Q: The target is a bifunctional phosphoglucose/phosphomannose isomerase from Metallosphaera, or possibly one domain of it.

Target sequence: MDSLYEDWDRLYAEANKLQVPRVEGEVFCFGMGGSGVACEVMSAFYPLLRDMRHADVVIAVSYSGNTRETLEIVRKATSAGKRIVAITSGGALATLPVERILVRGGDQPRYSFPLLFLPLVKMLRPELTEEVIRGVNANEARRVAGDLLSAIRGRIPVFYASIYLGLAKRFKQEINENAKYPAFFGEIPEVNHNEIEGYAHGSGLFPVVFSSGPLDEVTASLVNAKVIRISGIRDVSLLIQSAGFLSVMLARELGEDPEKLTRIPEGRKLVERIGS

Starting minibinder: MKRRREREKKFILKFLDYMEERLDRFYEENNIDDPDEDESYEENEEFFEEVKKTEEFKRLMKEFEQ

A model of the two together, with the target as the first chain:
Amino acid sequence: MDSLYEDWDRLYAEANKLQVPRVEGEVFCFGMGGSGVACEVMSAFYPLLRDMRHADVVIAVSYSGNTRETLEIVRKATSAGKRIVAITSGGALATLPVERILVRGGDQPRYSFPLLFLPLVKMLRPELTEEVIRGVNANEARRVAGDLLSAIRGRIPVFYASIYLGLAKRFKQEINENAKYPAFFGEIPEVNHNEIEGYAHGSGLFPVVFSSGPLDEVTASLVNAKVIRISGIRDVSLLIQSAGFLSVMLARELGEDPEKLTRIPEGRKLVERIGS
Amino acid sequence: MKRRREREKKFILKFLDYMEERLDRFYEENNIDDPDEDESYEENEEFFEEVKKTEEFKRLMKEFEQ
Repeated sequence: MDSLYEDWDRLYAEANKLQVPRVEGEVFCFGMGGSGVACEVMSAFYPLLRDMRHADVVIAVSYSGNTRETLEIVRKATSAGKRIVAITSGGALATLPVERILVRGGDQPRYSFPLLFLPLVKMLRPELTEEVIRGVNANEARRVAGDLLSAIRGRIPVFYASIYLGLAKRFKQEINENAKYPAFFGEIPEVNHNEIEGYAHGSGLFPVVFSSGPLDEVTASLVNAKVIRISGIRDVSLLIQSAGFLSVMLARELGEDPEKLTRIPEGRKLVERIGS
Repeated sequence: MKRRREREKKFILKFLDYMEERLDRFYEENNIDDPDEDESYEENEEFFEEVKKTEEFKRLMKEFEQ
């Protein structure tokens, strides 16, 4: 429990031993929930298509190997004659005769992010692999998380970014799922056309901007956001671990169990009843 | 060459048809939406081990390997 996200240096070292195929060209990367986060974070470093129509390669990510939506993507890609590369720990996806990267199972995807992410980096930007590994530092990630926890306390965090939108979304999702606490994210520059006006009455919000440069910092000045500057994938590697630590620290303050979900399964039951 | 790829395509599509049926039952019986997101990893492992024991799974694997 207290060890969640702690051993990511070991997970990256383990993932670095995996052999991966070389991938170039137009890529569609797909996964759901915790498995999909790897694709979303990778999009800051390699352009990813919104669908498979023009893809040279479809990368399918499912930690369990049995995710319905991901298997449907594989069905469609197969029917269209697309090259498929899978990242999975087992299940149906691991059984298929496709190029695949088998990773260690036995955990939830959000706690095993390095096992899903490093294979993507090795395939799409292999020259960045060492920077990802050098970025993981549990002590520094925990210090960053502690500073953010202090700043957020009593307010609702809102995470903004342009090219680092996957990171912003990850921070929001970790807080929602582990701490059961409200958090939001927004895309620069779209928020400059609407959401920034809301800060006229935004005293209960704590805006954070993950900055790739001056344009993002304009947004930060308009809403008085905390700015976290990102130079590259090494910083992203550190901050993803920080998101995990932050959410667990906040969960502890609120008396929440990070690993337990209540409303998500209840919502599924209610939706299922509408269809019956 | 082309025959191997066509065999792989045919197998993938047949296998996924079978898995769709099994997954529908698994999701309903365990009230889950996505085994990657829920605390269902152990149930997912057990589920797939049971799928591997079915005659249809064994038939599909044998057909592909021949």

How does the binder sit?

A: Its first helix lays Ile12, Leu13, Phe15 and Leu16 across the target's surface from Leu71 to Pro97. A loop reaches toward the target's Ser64 and Arg268, and the later helices add contacts. All structures and outcomes here are computed, with no affinity measured.

Q: What does tyrosine in place of the binder's Glu37 do?

A: It ranks about level with the start, which remains the working design. This loop glutamate hydrogen-bonds to the backbone of the target's Gly33. Tyrosine finds no lasting partner, suggesting that the bond is dispensable.

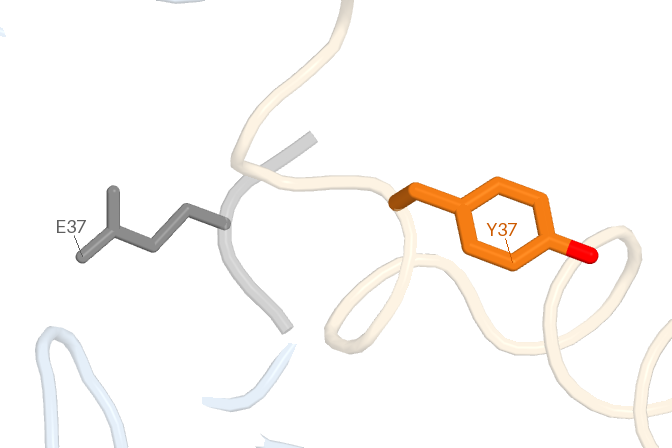
Tyrosine (orange) in place of Glu37 (gray), with the old binder overlaid on the new pose and target residues, otherwise blue, too distant to draw. In every panel, a dashed line is a polar contact in that particular model; a bond that most other predictions lack is treated as absent in the text.

Q: And glutamine in place of Leu13, in the first helix?

A: It is predicted to weaken binding. Leucine rests against the target's Arg75 and Thr78, whereas glutamine hydrogen-bonds to Arg75 and Ser79. Exposed hydrogen bonds compete with water and may not repay the lost nonpolar contact.

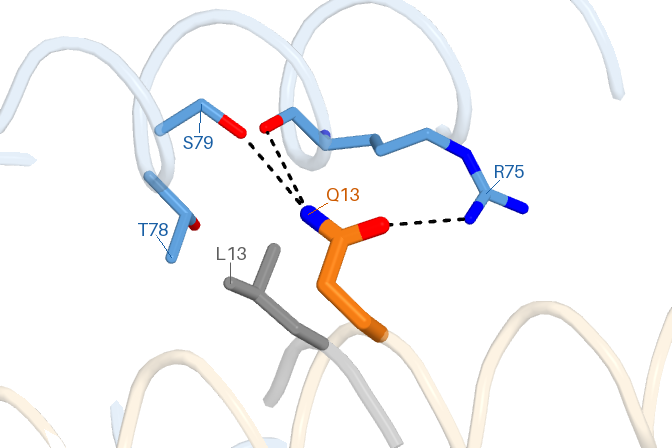
Glutamine in place of Leu13, with target Arg75, Thr78 and Ser79.

Q: What about tryptophan in place of Leu16, further along that helix?

A: This mutant ranks lower. Leucine nestles among the target's Leu71, Val74 and Arg75. Tryptophan keeps those neighbors and reaches the target's Leu96, but the binder moves, and its Ile12 leaves Leu96 and Pro97. The ring is probably too bulky.

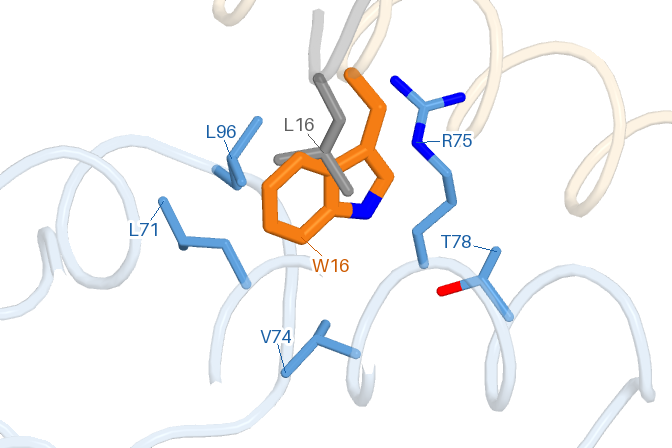
Tryptophan in place of Leu16, with target Leu71, Val74, Arg75 and Leu96.

Q: And alanine in place of Leu16?

A: The model makes it less likely to bind. Alanine keeps the backbone hydrogen bond and contact with the target's Arg75 but cannot reach Leu71 or Val74, presumably leaving that hydrophobic patch underfilled.

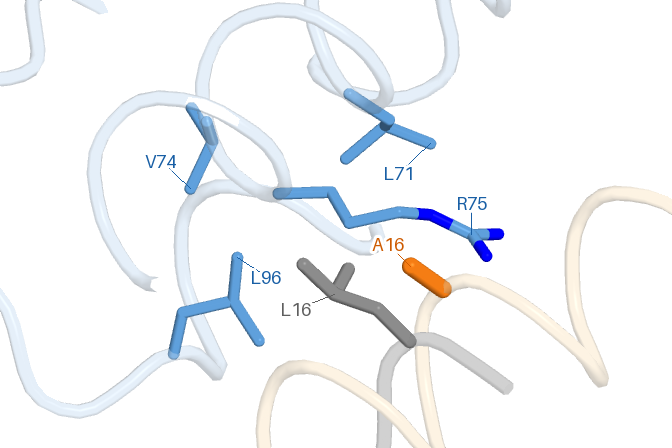
Alanine in place of Leu16, with target Leu71, Val74 and Arg75.

Q: How does aspartate in place of Asn31 fare?

A: Predicted binding is essentially unchanged. In the loop, asparagine's contact with the target's Lys269 becomes a salt bridge. The charges suit each other, but surrounding water may blunt the benefit.

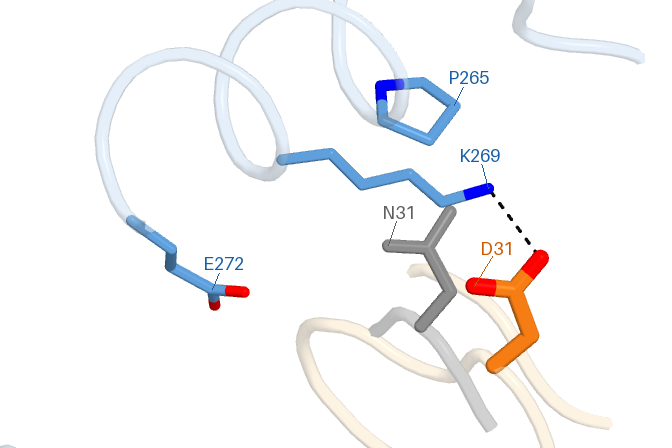
Aspartate in place of Asn31, with target Pro265, Lys269 and Glu272.

Q: What of arginine in place of Tyr41, in the second helix?

A: The ranking holds about steady. Both side chains lie against the target's Gly106 and hydrogen-bond to its backbone, and arginine also touches Asp107. Either long hydrogen-bond donor apparently serves.

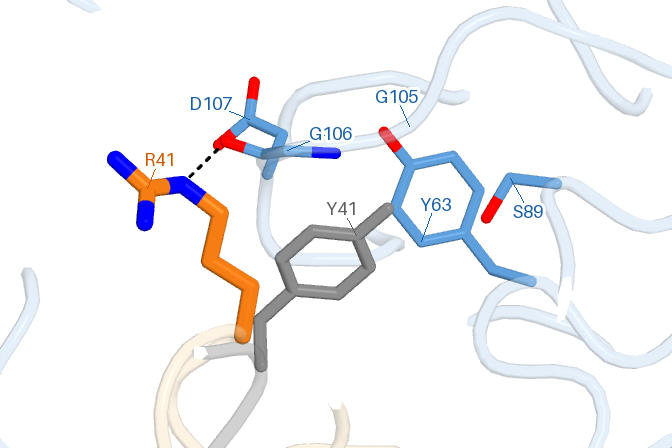
Arginine in place of Tyr41, with target Gly105, Gly106 and Asp107.

Q: And aspartate in place of Pro35, in the loop?

A: It makes little difference to predicted binding. Proline touches the target's Ser64 and Asn66, while aspartate meets Met32 instead. The binder's Asp36 also loses hydrogen bonds to the target's Ser35 and Ser64, so this loop arrangement seems replaceable.

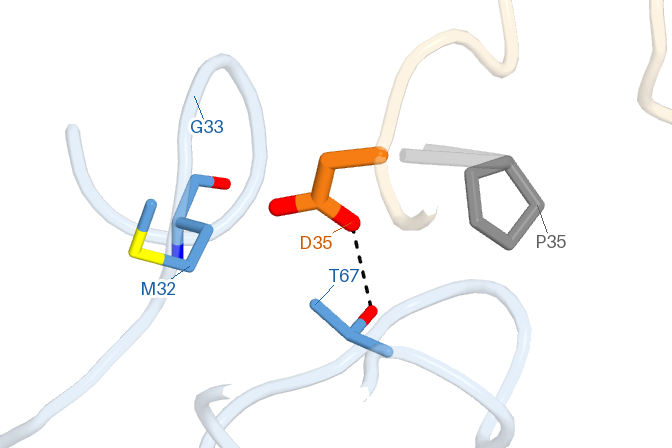
Aspartate in place of Pro35, old binder overlaid, with target Met32, Gly33 and Thr67.

Q: What happens with methionine in place of Glu8, early in the first helix?

A: The substitution is predicted to impair binding. Both residues touch the target's Pro97, so the local contact offers no explanation. Further away, the binder's Tyr27 loses its hold on the target's Asn66 and Arg68, but that also happens in a mutant that ranks level.

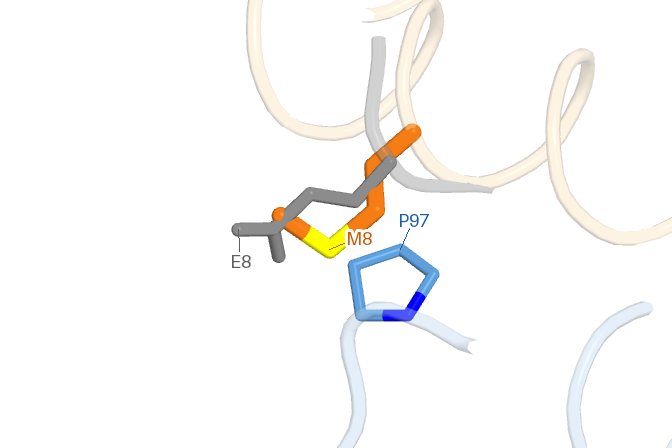
Methionine in place of Glu8, with target Pro97.

Q: And tyrosine in place of Leu23, later in that helix?

A: It ranks much the same. Leucine only grazes the target's Asn66, Arg68 and Leu71, while tyrosine hydrogen-bonds to the Asn66 backbone and leans on the other two. However, the binder repositions, its Tyr27 gives up Asn66 and Arg68, and its Glu20 swaps the target's Arg75 for Arg68. Gains and losses may cancel.

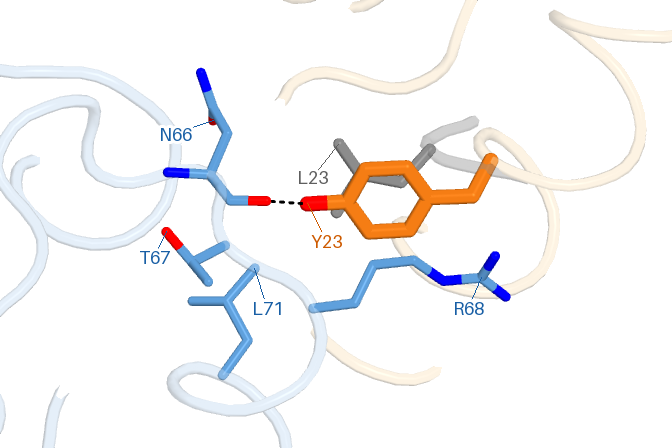
Tyrosine in place of Leu23, with target Asn66, Arg68 and Leu71.

Q: What does phenylalanine in place of Leu16 do?

A: It is predicted to diminish binding sharply. Leucine sits against the target's Leu71, Val74 and Arg75, but this mutant cannot be placed reliably, so its contacts are unknown. Together with tryptophan and alanine, it suggests that the site needs leucine's size and shape.

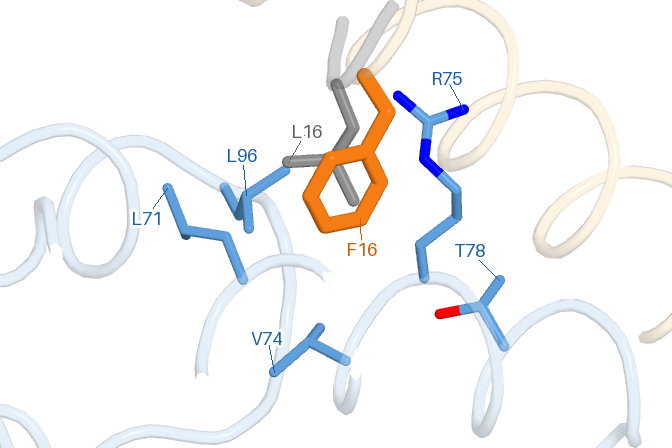
Phenylalanine in place of Leu16, with target Leu71, Val74 and Arg75.

Q: And histidine in place of its neighbor Phe15?

A: By the model, this mutant is about as likely to bind. Phenylalanine covers the target's Ala92, Thr95 and Leu96. As the binder resettles, histidine lets go of Ala92, keeps the others and hydrogen-bonds to Thr95, which may compensate for the smaller, more polar ring.

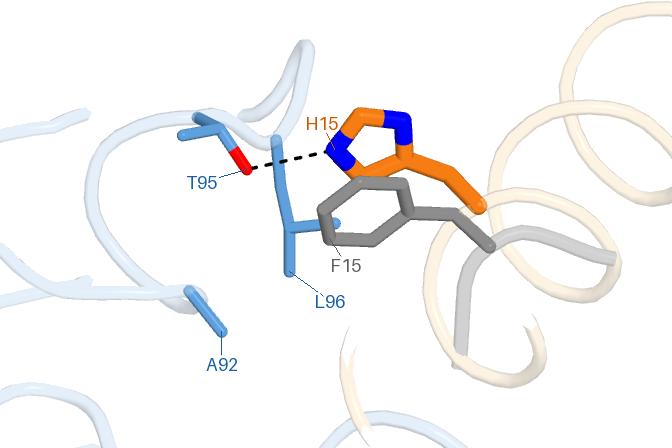
Histidine in place of Phe15, with target Ala92, Thr95 and Leu96.

Q: What about serine in place of Ile32, in the loop?

A: It is predicted to improve binding, and this mutant takes over from the start as the working design. Isoleucine only brushes the target's Arg268, and serine only brushes Lys269, so direct contact explains little. Elsewhere, the binder's Leu23 and Phe47 gain contact with the target's Arg68 and Asn66, respectively. A small polar residue may let the loop settle more easily.

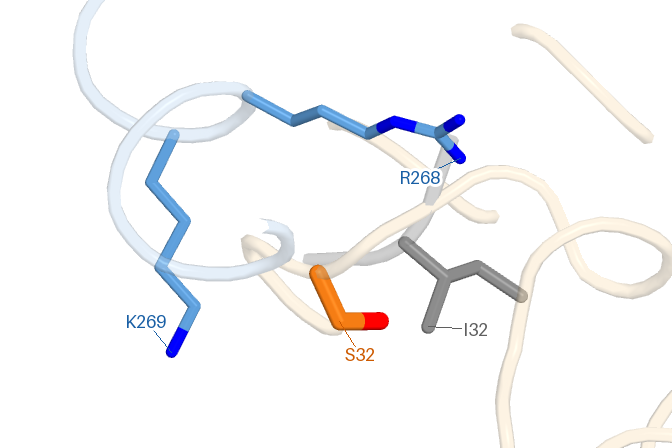
Serine in place of Ile32, with target Arg268 and Lys269.

Q: With Ser32 kept, what does leucine in place of Glu37 do?

A: Binding is predicted to strengthen greatly, and this becomes the working design. Glutamate by now only skims the target's Met32, and leucine hardly reaches Ser64 and Asn66. The binder shifts, however: its Asp33 loses a salt bridge to the target's Arg268, while its Asp38 gains hydrogen bonds to the target's Ser64 and Thr67. The benefit probably comes from this rearrangement. Removing the charge may not be enough, since tyrosine brought no gain here in the starting design.

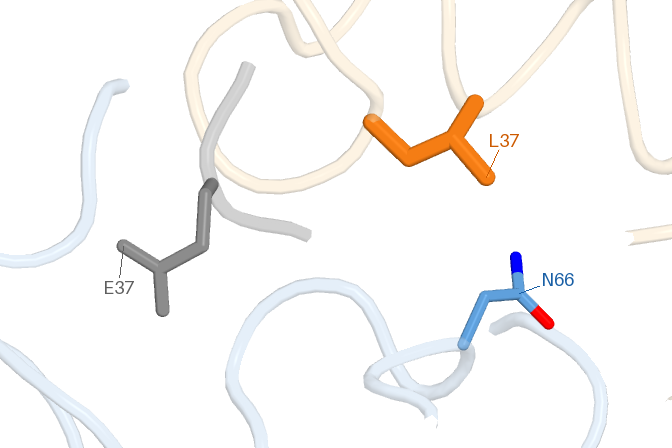
Leucine in place of Glu37, old binder overlaid, with target Asn66.

Q: And glutamate in place of the adjacent Asp38?

A: It ranks far lower than the working design. Aspartate hydrogen-bonds to the target's Ser64 and Thr67, while glutamate holds on to nothing consistently. The binder's Phe57 also leaves the target's Thr95. The charge is the same, so the extra methylene likely spoils the geometry.

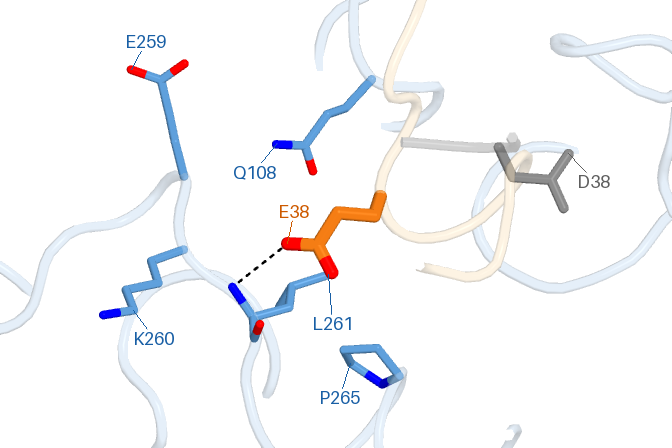
Glutamate in place of Asp38, old binder overlaid, with target Gln108, Lys260 and Leu261.

Q: Which design is best overall?

A: The one carrying Ser32 and Leu37. It ranks far higher than the start, with a confidently predicted interface.

Final sequence: MKRRREREKKFILKFLDYMEERLDRFYEENNSDDPDLDESYEENEEFFEEVKKTEEFKRLMKEFEQ

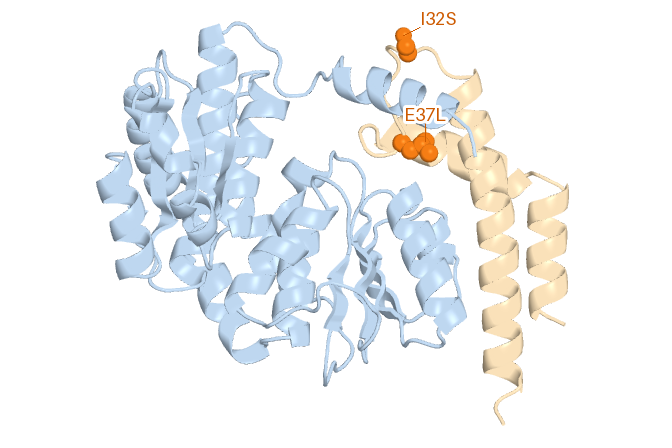
The final complex, target pale blue and binder pale orange, with Ser32 and Leu37 as orange spheres.

Q: What does this target want from a binder?

A: The predictions favor a nonpolar helix face, with the binder's Leu16 against the target's Leu71, Val74 and Arg75, and its Leu13 against Arg75 and Thr78. In the loop, they favor serine at 32, leucine at 37 and a short aspartate at 38 to meet the target's Ser64 and Thr67.

The final model also pairs the binder's Asp17 and Glu20 with the target's Arg75, and Asp24 with Arg68, while the binder's Ile12, Phe48, Phe57 and Phe64 cover the target's stretch from Thr78 to Pro97. These positions are untested. Binder positions 15, 23, 31, 35 and 41 each tolerate the alternative tried.

The predictions disfavor aromatic rings or alanine at 16, glutamine at 13, methionine at 8 and glutamate at 38. An added hydrogen bond or salt bridge does not by itself promise a better design.